Scientist: The target is large ribosomal subunit protein uL22 from Ehrlichia ruminantium: MSKVLVEAKGMGLRSTPYKLNLVADLIRGKPVSVAVMYLKFCKKKSARYISKVLKSAIANAQANYSVDVDNLYIKEVLVGKSFSLRRIHARARGKACRVYKHYGNVIIKLFERV

The starting binder is an antibody Fv, numbered sequentially along each chain: VH: QVQLQESGPGLVKPSETLSLTCTVSGFSISDHAWHWVRQAPGKGLEWLGVIISPRNKEYNTPFTSRLTISVDTSKNQFSLKLSSVTAADTAVYYCARASLGYFSHWGQGTLVTVSS VL: EIVLTQSPDFQSVTPKEKVTITCRASQSIGYYLHWYQQKPDQSPKLLIKHASTLASGIPSRFSGSGSGTDFTLTINSLEAEDAATYYCQQEKGIPYTFGQGTKLEIK

Computed backbone of the complex, before any changes:
């Protein structure tokens, strides 16, 4: 069983765990070379967040282990809830309503396959 | 170890379709992103497009109406079709593999001349 | 579209000298800039990835630096075999784009 070589975390990302997970599914189990391109094609805002986390994980692998990028694969993409912030918005008739702003976390774990 | 080889006609008549195939060896075609890049004689490099899978491709803007990139996983090949060619399409055509967003492996290139 | 402008277009250089080639991007591209060498009648060859990381098998006389919009390729002690055309390429945006090239010749 291949062991995790490195991981990178994106905490407090301004997106729901659901939206983050939709984008995460594009890259689960993929070679990192393929995953980067899938995220470049993806128009969703969450793709930008996940792309940054992935690039950080790749950089960590290269800096710490001098690995060949062509041998890096995504072992796991873990998506979880971070926190929600409650906001008050004024409405046209002088009434306020509550709006929830959701934040999520992403953890990307890479392994090397030779 | 990884090798890319372009093949196809070296001469194409104006208004016809340029068709090239890149044969990949040493790796499965589904493990990477595969690109076409061309270079007109005495000119610089021009990125044409990329394919990851049959449903995942992207073309450079000037070519979106004329360019088709496709993949044949059973033959470990990907291909280029450029329709309605003119003399401006005369170039050396390269297939290439990207590791991330840089081109780590290139084919040897094939000159395609558009001429009557 | 992100435009890359190289300088100079052409340079004639004496062996053993230090050579500097620049690439300027029309907008910030972070570190997502790569350098290639192309000798006559050959395919391009990757030299530098991500602005400053030497590609496998590339001599240490080559180095890269910069970030954002301004990037530099340096050859610290030019060898005769380094006569070639050099291209920068960005991966920040689609379409990928290349600089117009810098041709180096040996005096």
């Amino acid at each position: 069983m291949s062991k995790v070589l490195v991981e990178a975390k994106g905490m407090g990302l301004r997106s729901t765990p659901y939206k983050l997970n939709l984008v995460a599914d594009l890259i689960r189990g993929k070679p990192v070379s393929v995953a980067v391109m899938y995220l470049k094609f993806c128009k969703k805002k969450s793709a930008r967040y996940i792309s940054k986390v992935l690039k950080s994980a790749i950089a960590n692998a290269q800096a710490n282990y001098s690995v060949d990028v062509d041998n890096l694969y995504i072992k796991e993409v873990l998506v979880g809830k971070s926190f929600s912030l409650r906001r008050i918005h004024a409405r046209a008739r002088g009434k306020a309503c509550r709006v929830y702003k959701h934040y999520g976390n992403v953890i990307i774990k890479l392994f090397e396959r030779v | 170890q990884v090798q890319l080889q372009e093949s196809g006609p070296g001469l194409v008549k104006p208004s016809e379709t340029l068709s090239l195939t890149c044969t990949v060896s040493g790796f499965s075609i589904s493990d990477h992103a595969w690109h076409w890049v061309r270079q007109a004689p005495g000119k610089g490099l021009e990125w044409l497009g990329v394919i990851i899978s049959p449903r995942n491709k992207e073309y450079n803007t000037p070519f979106t109406s004329r360019l088709t990139i496709s993949v044949d996983t059973s033959k470990n090949q990907f291909s280029l079709k450029l329709s309605s060619v003119t003399a401006a399409d005369t170039a050396v055509y390269y297939c290439a593999r990207a590791s991330l967003g840089y081109f780590s492996h290139w084919g040897q290139g094939t000159l395609v001349t558009v001429s009557s | 579209e992100i435009v890359l402008t190289q300088s100079p277009d052409f340079q004639s250089v004496t062996p053993k000298e230090k050579v500097t080639i620049t690439c300027r991007a029309s907008q910030s591209i972070g570190y997502y800039l790569h350098w290639y060498q192309q000798k006559p009648d050959q395919s391009p060859k990757l030299l530098i990835k991500h602005a400053s990381t030497l590609a496998s098998g590339i001599p240490s006389r080559f180095s890269g630096s910069g970030s954002g919009t301004d990037f530099t390729l340096t050859i610290n002690s030019l060898e005769a075999e380094d006569a070639a055309t050099y291209y920068c390429q960005q991966e920040k945006g689609i379409p990928y784009t290349f600089g117009q090239g810098t041709k180096l010749e040996i005096k």

How does it sit?

Colleague: All structures and outcomes here are computed predictions, unconfirmed by experiment. The antibody covers a mostly helical surface. Heavy A33, V50, I52, N56 and E58 gather around a hydrophobic patch of target V34, M37, Y38 and F41, while heavy L100 rests against target V36, I58 and V69. Target D70 touches heavy H32, forms a salt bridge with heavy R97 and hydrogen-bonds to heavy S99. Light E91 and Y96 meet target K40, and light Y32 lies against target K55.

Scientist: How does heavy V50W + light E91Y alter the interaction?

Colleague: It is predicted to be greatly diminished. Originally, heavy V50 touches target M37 and F41, and light E91 holds target K40 through a salt bridge and a backbone hydrogen bond. The mutant cannot be placed reliably, so crowding by the rings and loss of charge are only possible causes. The start remains our reference, the design each mutant is built on and compared with.

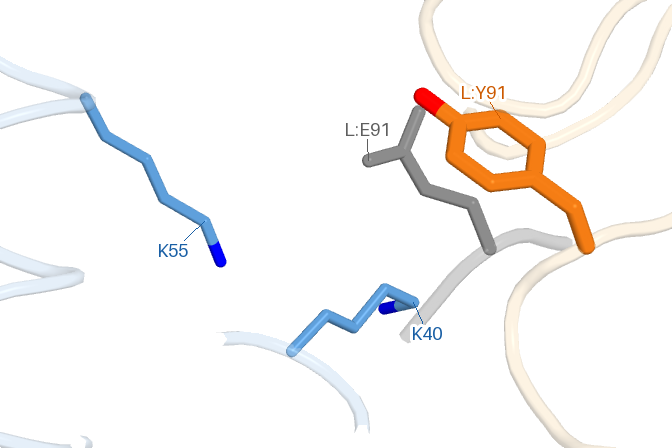
Light E91Y is shown near target K40 and K55, with the old side chain gray, the new one orange and target residues blue. Each close-up shows one of several predicted models, with close polar atoms joined by dashes; only those that persist from model to model count as bonds in the text.

Scientist: Does predicted binding get worse or better with heavy D31M + H32M + V50M?

Colleague: Much worse, most likely. In the reference, heavy D31 grazes target P31, V34 and Y73, while heavy H32 and V50 sit against target D70 and the hydrophobic patch, respectively. With three flexible methionines no dependable pose emerges, and none can be singled out.

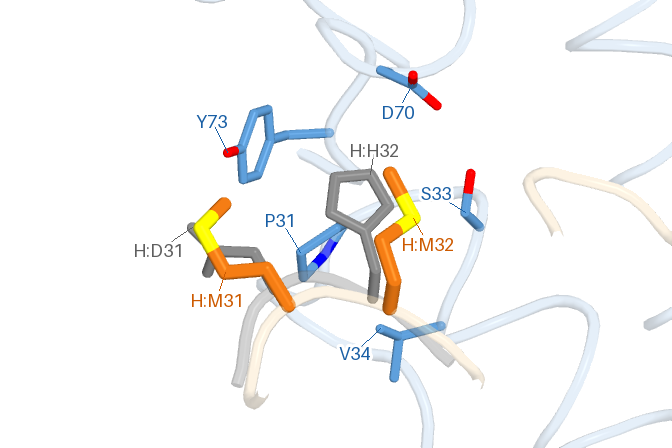
Heavy D31M + H32M appears with target P31, S33, V34, D70 and Y73.

Scientist: Does heavy N56S + R97S make a weaker binder?

Colleague: Yes, it is predicted to be weaker. Heavy N56 lies against target Y38 and F41, whereas the shorter serine only brushes Y38. Heavy S97 loses the salt bridge to target D70, and packing elsewhere on target M37 and K55 drops away. Lost reach and lost charge could both matter.

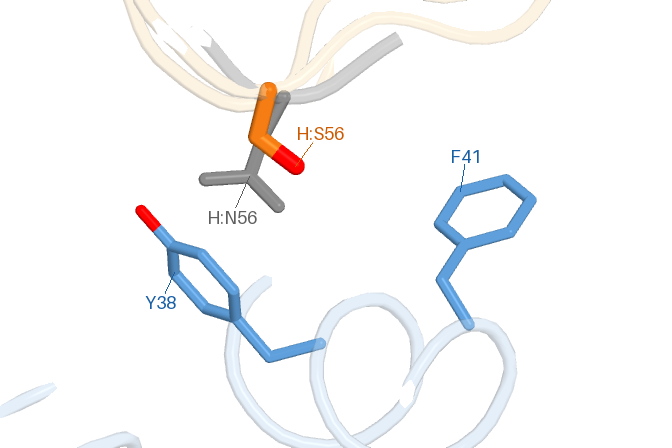
Heavy N56S is drawn beside target Y38 and F41.

Scientist: Is heavy D31I + heavy I52M + light E91Q worth synthesizing for tighter binding?

Colleague: No, it is expected to bind far worse. Heavy I52 normally spans the hydrophobic patch, heavy D31 is peripheral, and glutamine at light 91 cannot form a salt bridge with target K40. Without a trustworthy pose, the cause stays open.

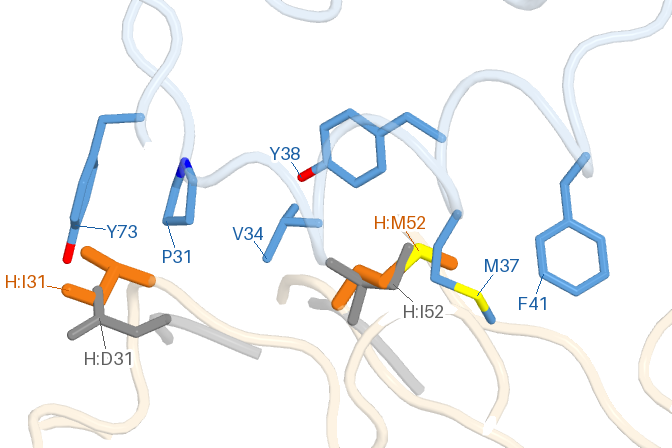
Heavy I52M + D31I is shown with target P31, V34, M37, Y38, F41 and Y73.

Scientist: Is heavy G101L + light Y32E worse at binding than the reference?

Colleague: No, it is predicted to be better. Heavy G101 has no lasting contact, but leucine reaches target V36, M37 and K40. Light E32 turns packing against target K55 into a salt bridge. Backbone hydrogen bonds also appear between heavy L100 and target S33 and between light K92 and target K40, although heavy V50 and N56 lose some packing. Both the added nonpolar surface and the charge pair plausibly help. This becomes the reference.

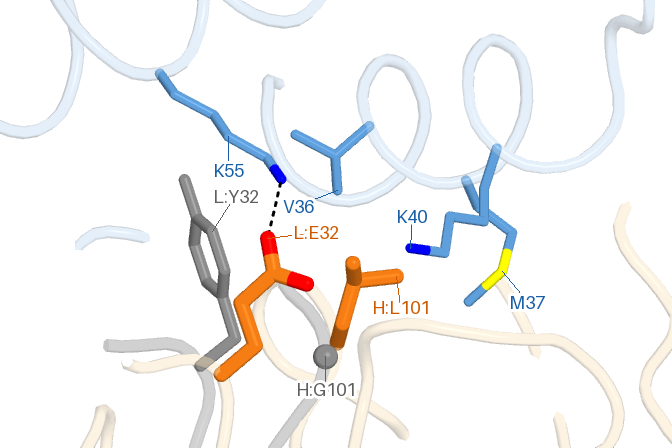
Light Y32E + heavy G101L appears with target V36, M37, K40 and K55.

Scientist: What does heavy D31N + A98T do to affinity?

Colleague: It leaves predicted affinity about the same. Heavy N31 settles against target P31, which aspartate only skims, while heavy 98 stays marginal. Heavy N56 regains target F41 and light E91 gains a salt bridge to target K40, but heavy L100 loses target V32, S33 and V36. These shifts may cancel, and the reference stays.

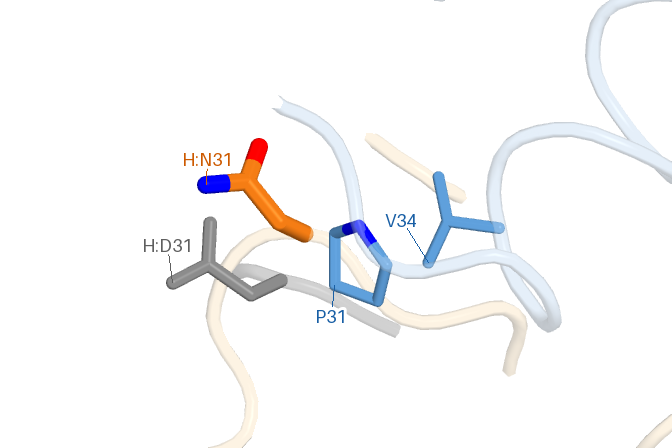
Heavy D31N is drawn with target P31 and V34.

Scientist: How does heavy A33Y + E58L + R97V change the interaction?

Colleague: The modelled interaction is much weaker. Heavy A33 and E58 ordinarily touch target M37 and F41, respectively, but this mutant has no reliable placement. Tyrosine may be too bulky, and valine cannot replace the charge that heavy R97 offers target D70.

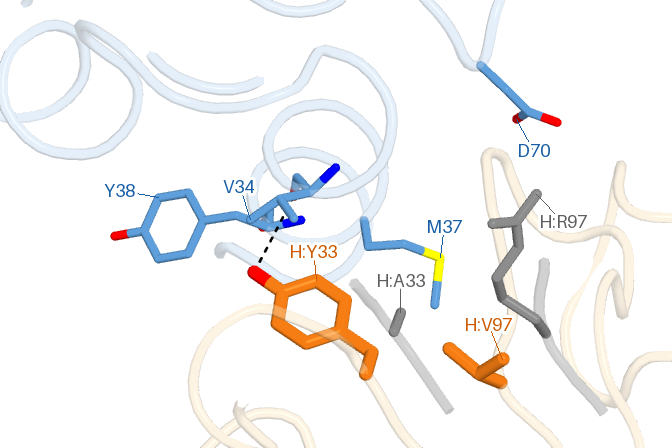
Heavy A33Y + R97V is shown near target V34, M37, Y38 and D70.

Scientist: Is binding worse or better with heavy D31N + L101I?

Colleague: Worse, by prediction. Heavy N31 again meets target P31, and heavy I101 keeps leucine's three partners. Heavy I52 gains target V34, while heavy L100 loses target V32 and S33. Since heavy D31N also occurs in the neutral mutant, isoleucine's branching near the backbone is the likelier problem. That mutant shares these losses, though, so the contacts don't explain the difference.

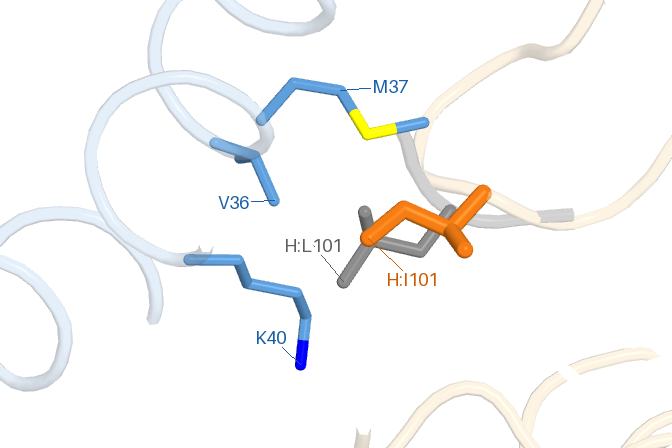
Heavy L101I appears beside target V36, M37 and K40.

Scientist: Does heavy V50L + light Y96V weaken binding?

Colleague: Yes, the prediction is far weaker. Heavy L50 keeps target F41 and adds M37, but light V96 loses tyrosine's faint contact with target M37 and K40. Heavy L100 loses target V32, and heavy L101 loses target V36. The pair may disturb how the loops support one another.

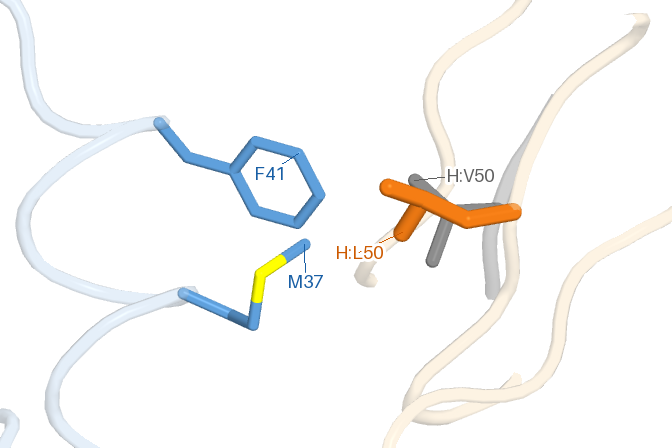
Heavy V50L is drawn with target M37 and F41.

Scientist: For tighter binding, would heavy S99G + L100P be worth making?

Colleague: No, computed binding is far worse. Glycine removes the hydrogen bond to target D70. Proline gives up leucine's packing on target V32, V36, I58 and V69, and touches target S33 without the backbone hydrogen bond. Its short ring and missing amide hydrogen probably suit this spot poorly, though either replacement could hurt.

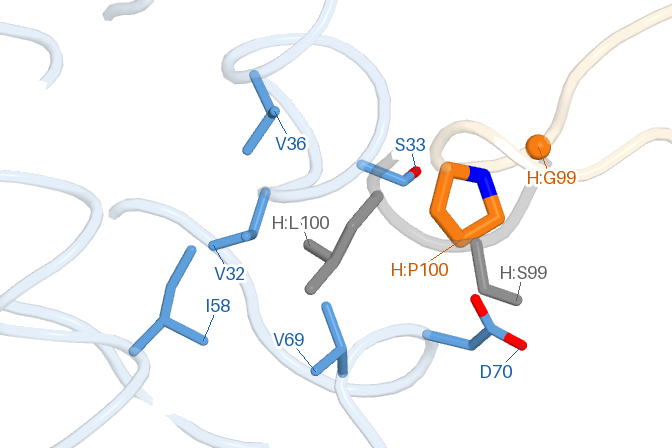
Heavy L100P + S99G is shown with target V32, S33, V36, I58, V69 and D70.

Scientist: Does heavy A33P + E58R bind worse than the reference?

Colleague: No, it is expected to bind better. Heavy A33 touches only target M37, whereas proline's compact ring also covers target S33 and V34. Heavy R58 lies against target F41 as glutamate does, and heavy I52 picks up target V34. The broader packing may explain the gain. Both replacements enter the reference.

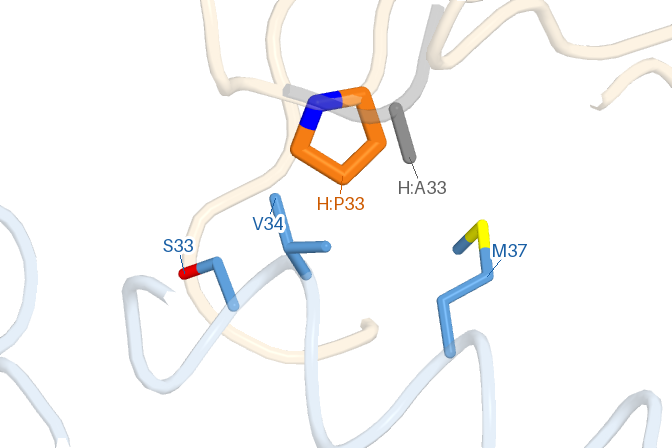
Heavy A33P appears with target S33, V34 and M37.

Scientist: Tell me what heavy H32F + light I94L + light Y96F does to affinity.

Colleague: It raises predicted affinity. Heavy H32 only skims target S33, V34 and D70 in the reference, while phenylalanine rests against S33. Light 94 still meets target K40 and F41, and light 96 still meets target M37. Heavy I52 loses target V34, and light E32 loses a salt bridge it has with target K40 in the reference. A better nonpolar fit may outweigh that, but no replacement is isolated. All three carry forward.

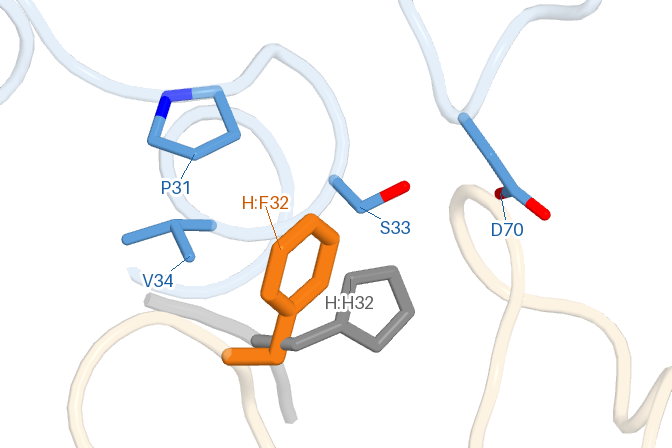
Heavy H32F is drawn near target P31, S33, V34 and D70.

Scientist: How does light E32I + E91D affect the interaction?

Colleague: It is diminished in the prediction. Light I32 loses the salt bridge to target K55 and finds no stable partner, while light D91 keeps the backbone hydrogen bond to target K40. That points toward the missing charge at light 32.

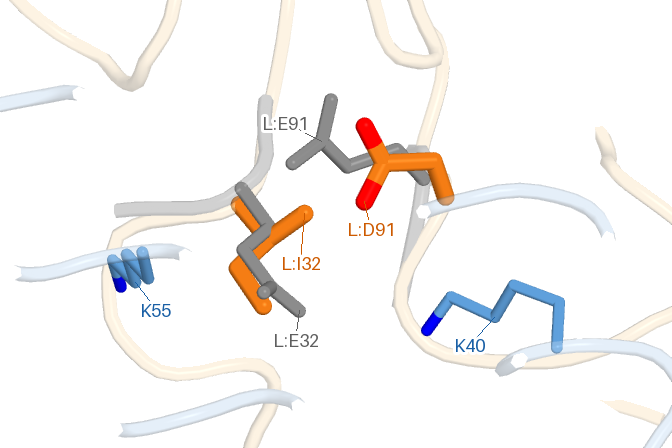
Light E91D + E32I is shown with target K40 and K55.

Scientist: Does binding get worse or better with heavy R58L + light E91W?

Colleague: Far worse, as modelled. Heavy R58 now both touches target F41 and hydrogen-bonds to its backbone, and leucine does neither. Light W91 trades the backbone hydrogen bond to target K40 for packing on M37. Light E32 gains target K40 and light F96 gains target F41, but heavy V50 loses the hydrophobic patch and heavy L100 loses target V32. The large ring may displace its neighbors.

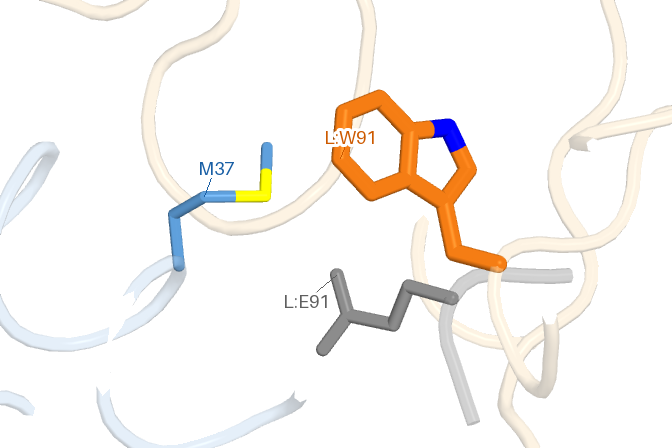
Light E91W appears beside target M37.

Scientist: Is heavy L100W + light E32W a weaker binder?

Colleague: Yes, it is predicted to be much weaker, with no credible pose. Tryptophan may not fit where heavy L100 meets target V32, I58 and V69, and at light 32 it removes the charge facing target K55.

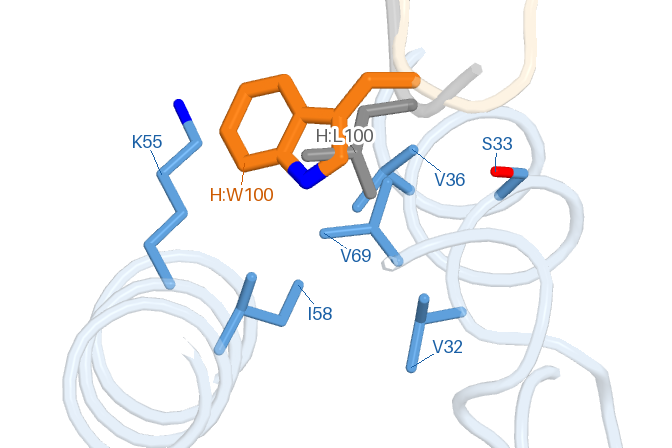
Heavy L100W is laid onto the reference pose, with target V32, S33, V36, K55, I58 and V69.

Scientist: Is heavy R58E + light E91D worth synthesizing to tighten binding?

Colleague: Probably not, as predicted binding is about unchanged. Heavy E58 still touches target F41, without arginine's hydrogen bond. Light D91 keeps its backbone hydrogen bond to target K40, and light E32 gains a salt bridge there. Unless these effects offset each other, this suggests that heavy A33P and light E32I drive the outcomes of their respective pairs. The reference stays.

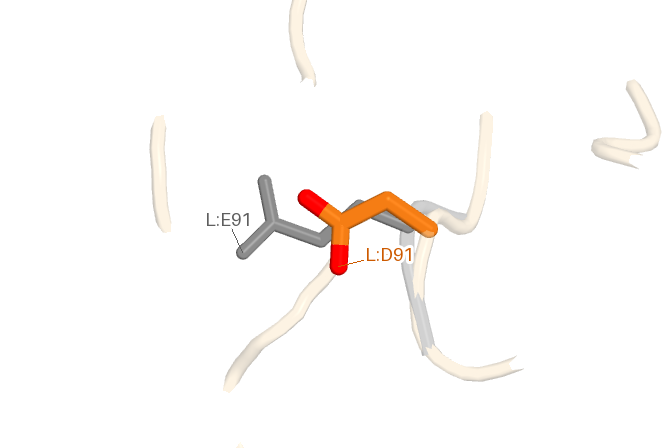
Light E91D is shown with no target residue close enough to draw.

Scientist: Which design is best overall?

Colleague: The one combining heavy H32F + A33P + E58R + G101L with light Y32E + I94L + Y96F. It is predicted to bind far better than the start, with a confidently modelled interface: VH: QVQLQESGPGLVKPSETLSLTCTVSGFSISDFPWHWVRQAPGKGLEWLGVIISPRNKRYNTPFTSRLTISVDTSKNQFSLKLSSVTAADTAVYYCARASLLYFSHWGQGTLVTVSS VL: EIVLTQSPDFQSVTPKEKVTITCRASQSIGYELHWYQQKPDQSPKLLIKHASTLASGIPSRFSGSGSGTDFTLTINSLEAEDAATYYCQQEKGLPFTFGQGTKLEIK

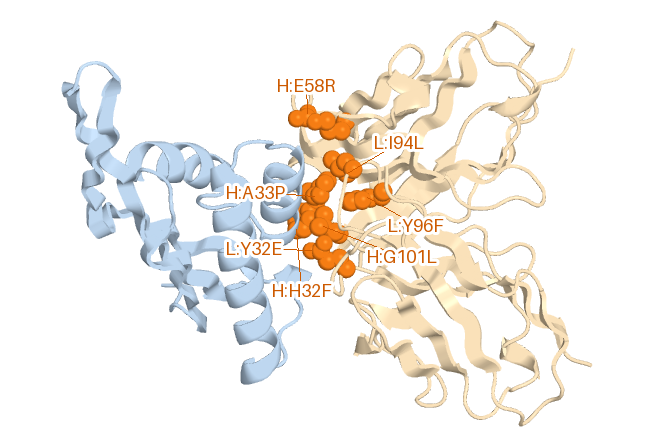
The final complex shows the target in pale blue, the binder in pale orange and side chains that differ from the start as orange spheres.

Scientist: What does this target want from a binder?

Colleague: The predictions favor closely fitted nonpolar packing supported by matched polar partners. Leucines at heavy 100 and 101 cover target V32, V36, M37, I58 and V69. Heavy F32, P33, V50 and I52, with light L94 and F96, line the target helix from S33 to F41. Heavy R97 and S99 hold target D70, an acid at light 32 pairs with target K55, and light 91 and 92 make backbone hydrogen bonds to target K40. Light 91 appears to accept either acid, and heavy 58 either arginine or glutamate.

The predictions disfavor mutants that remove those polar partners, enlarge heavy V50, shrink light 96, replace either of the two heavy-chain leucines, or put large aromatics at heavy 33 or light 91. Every mutant combines replacements, so each single-position preference remains an inference.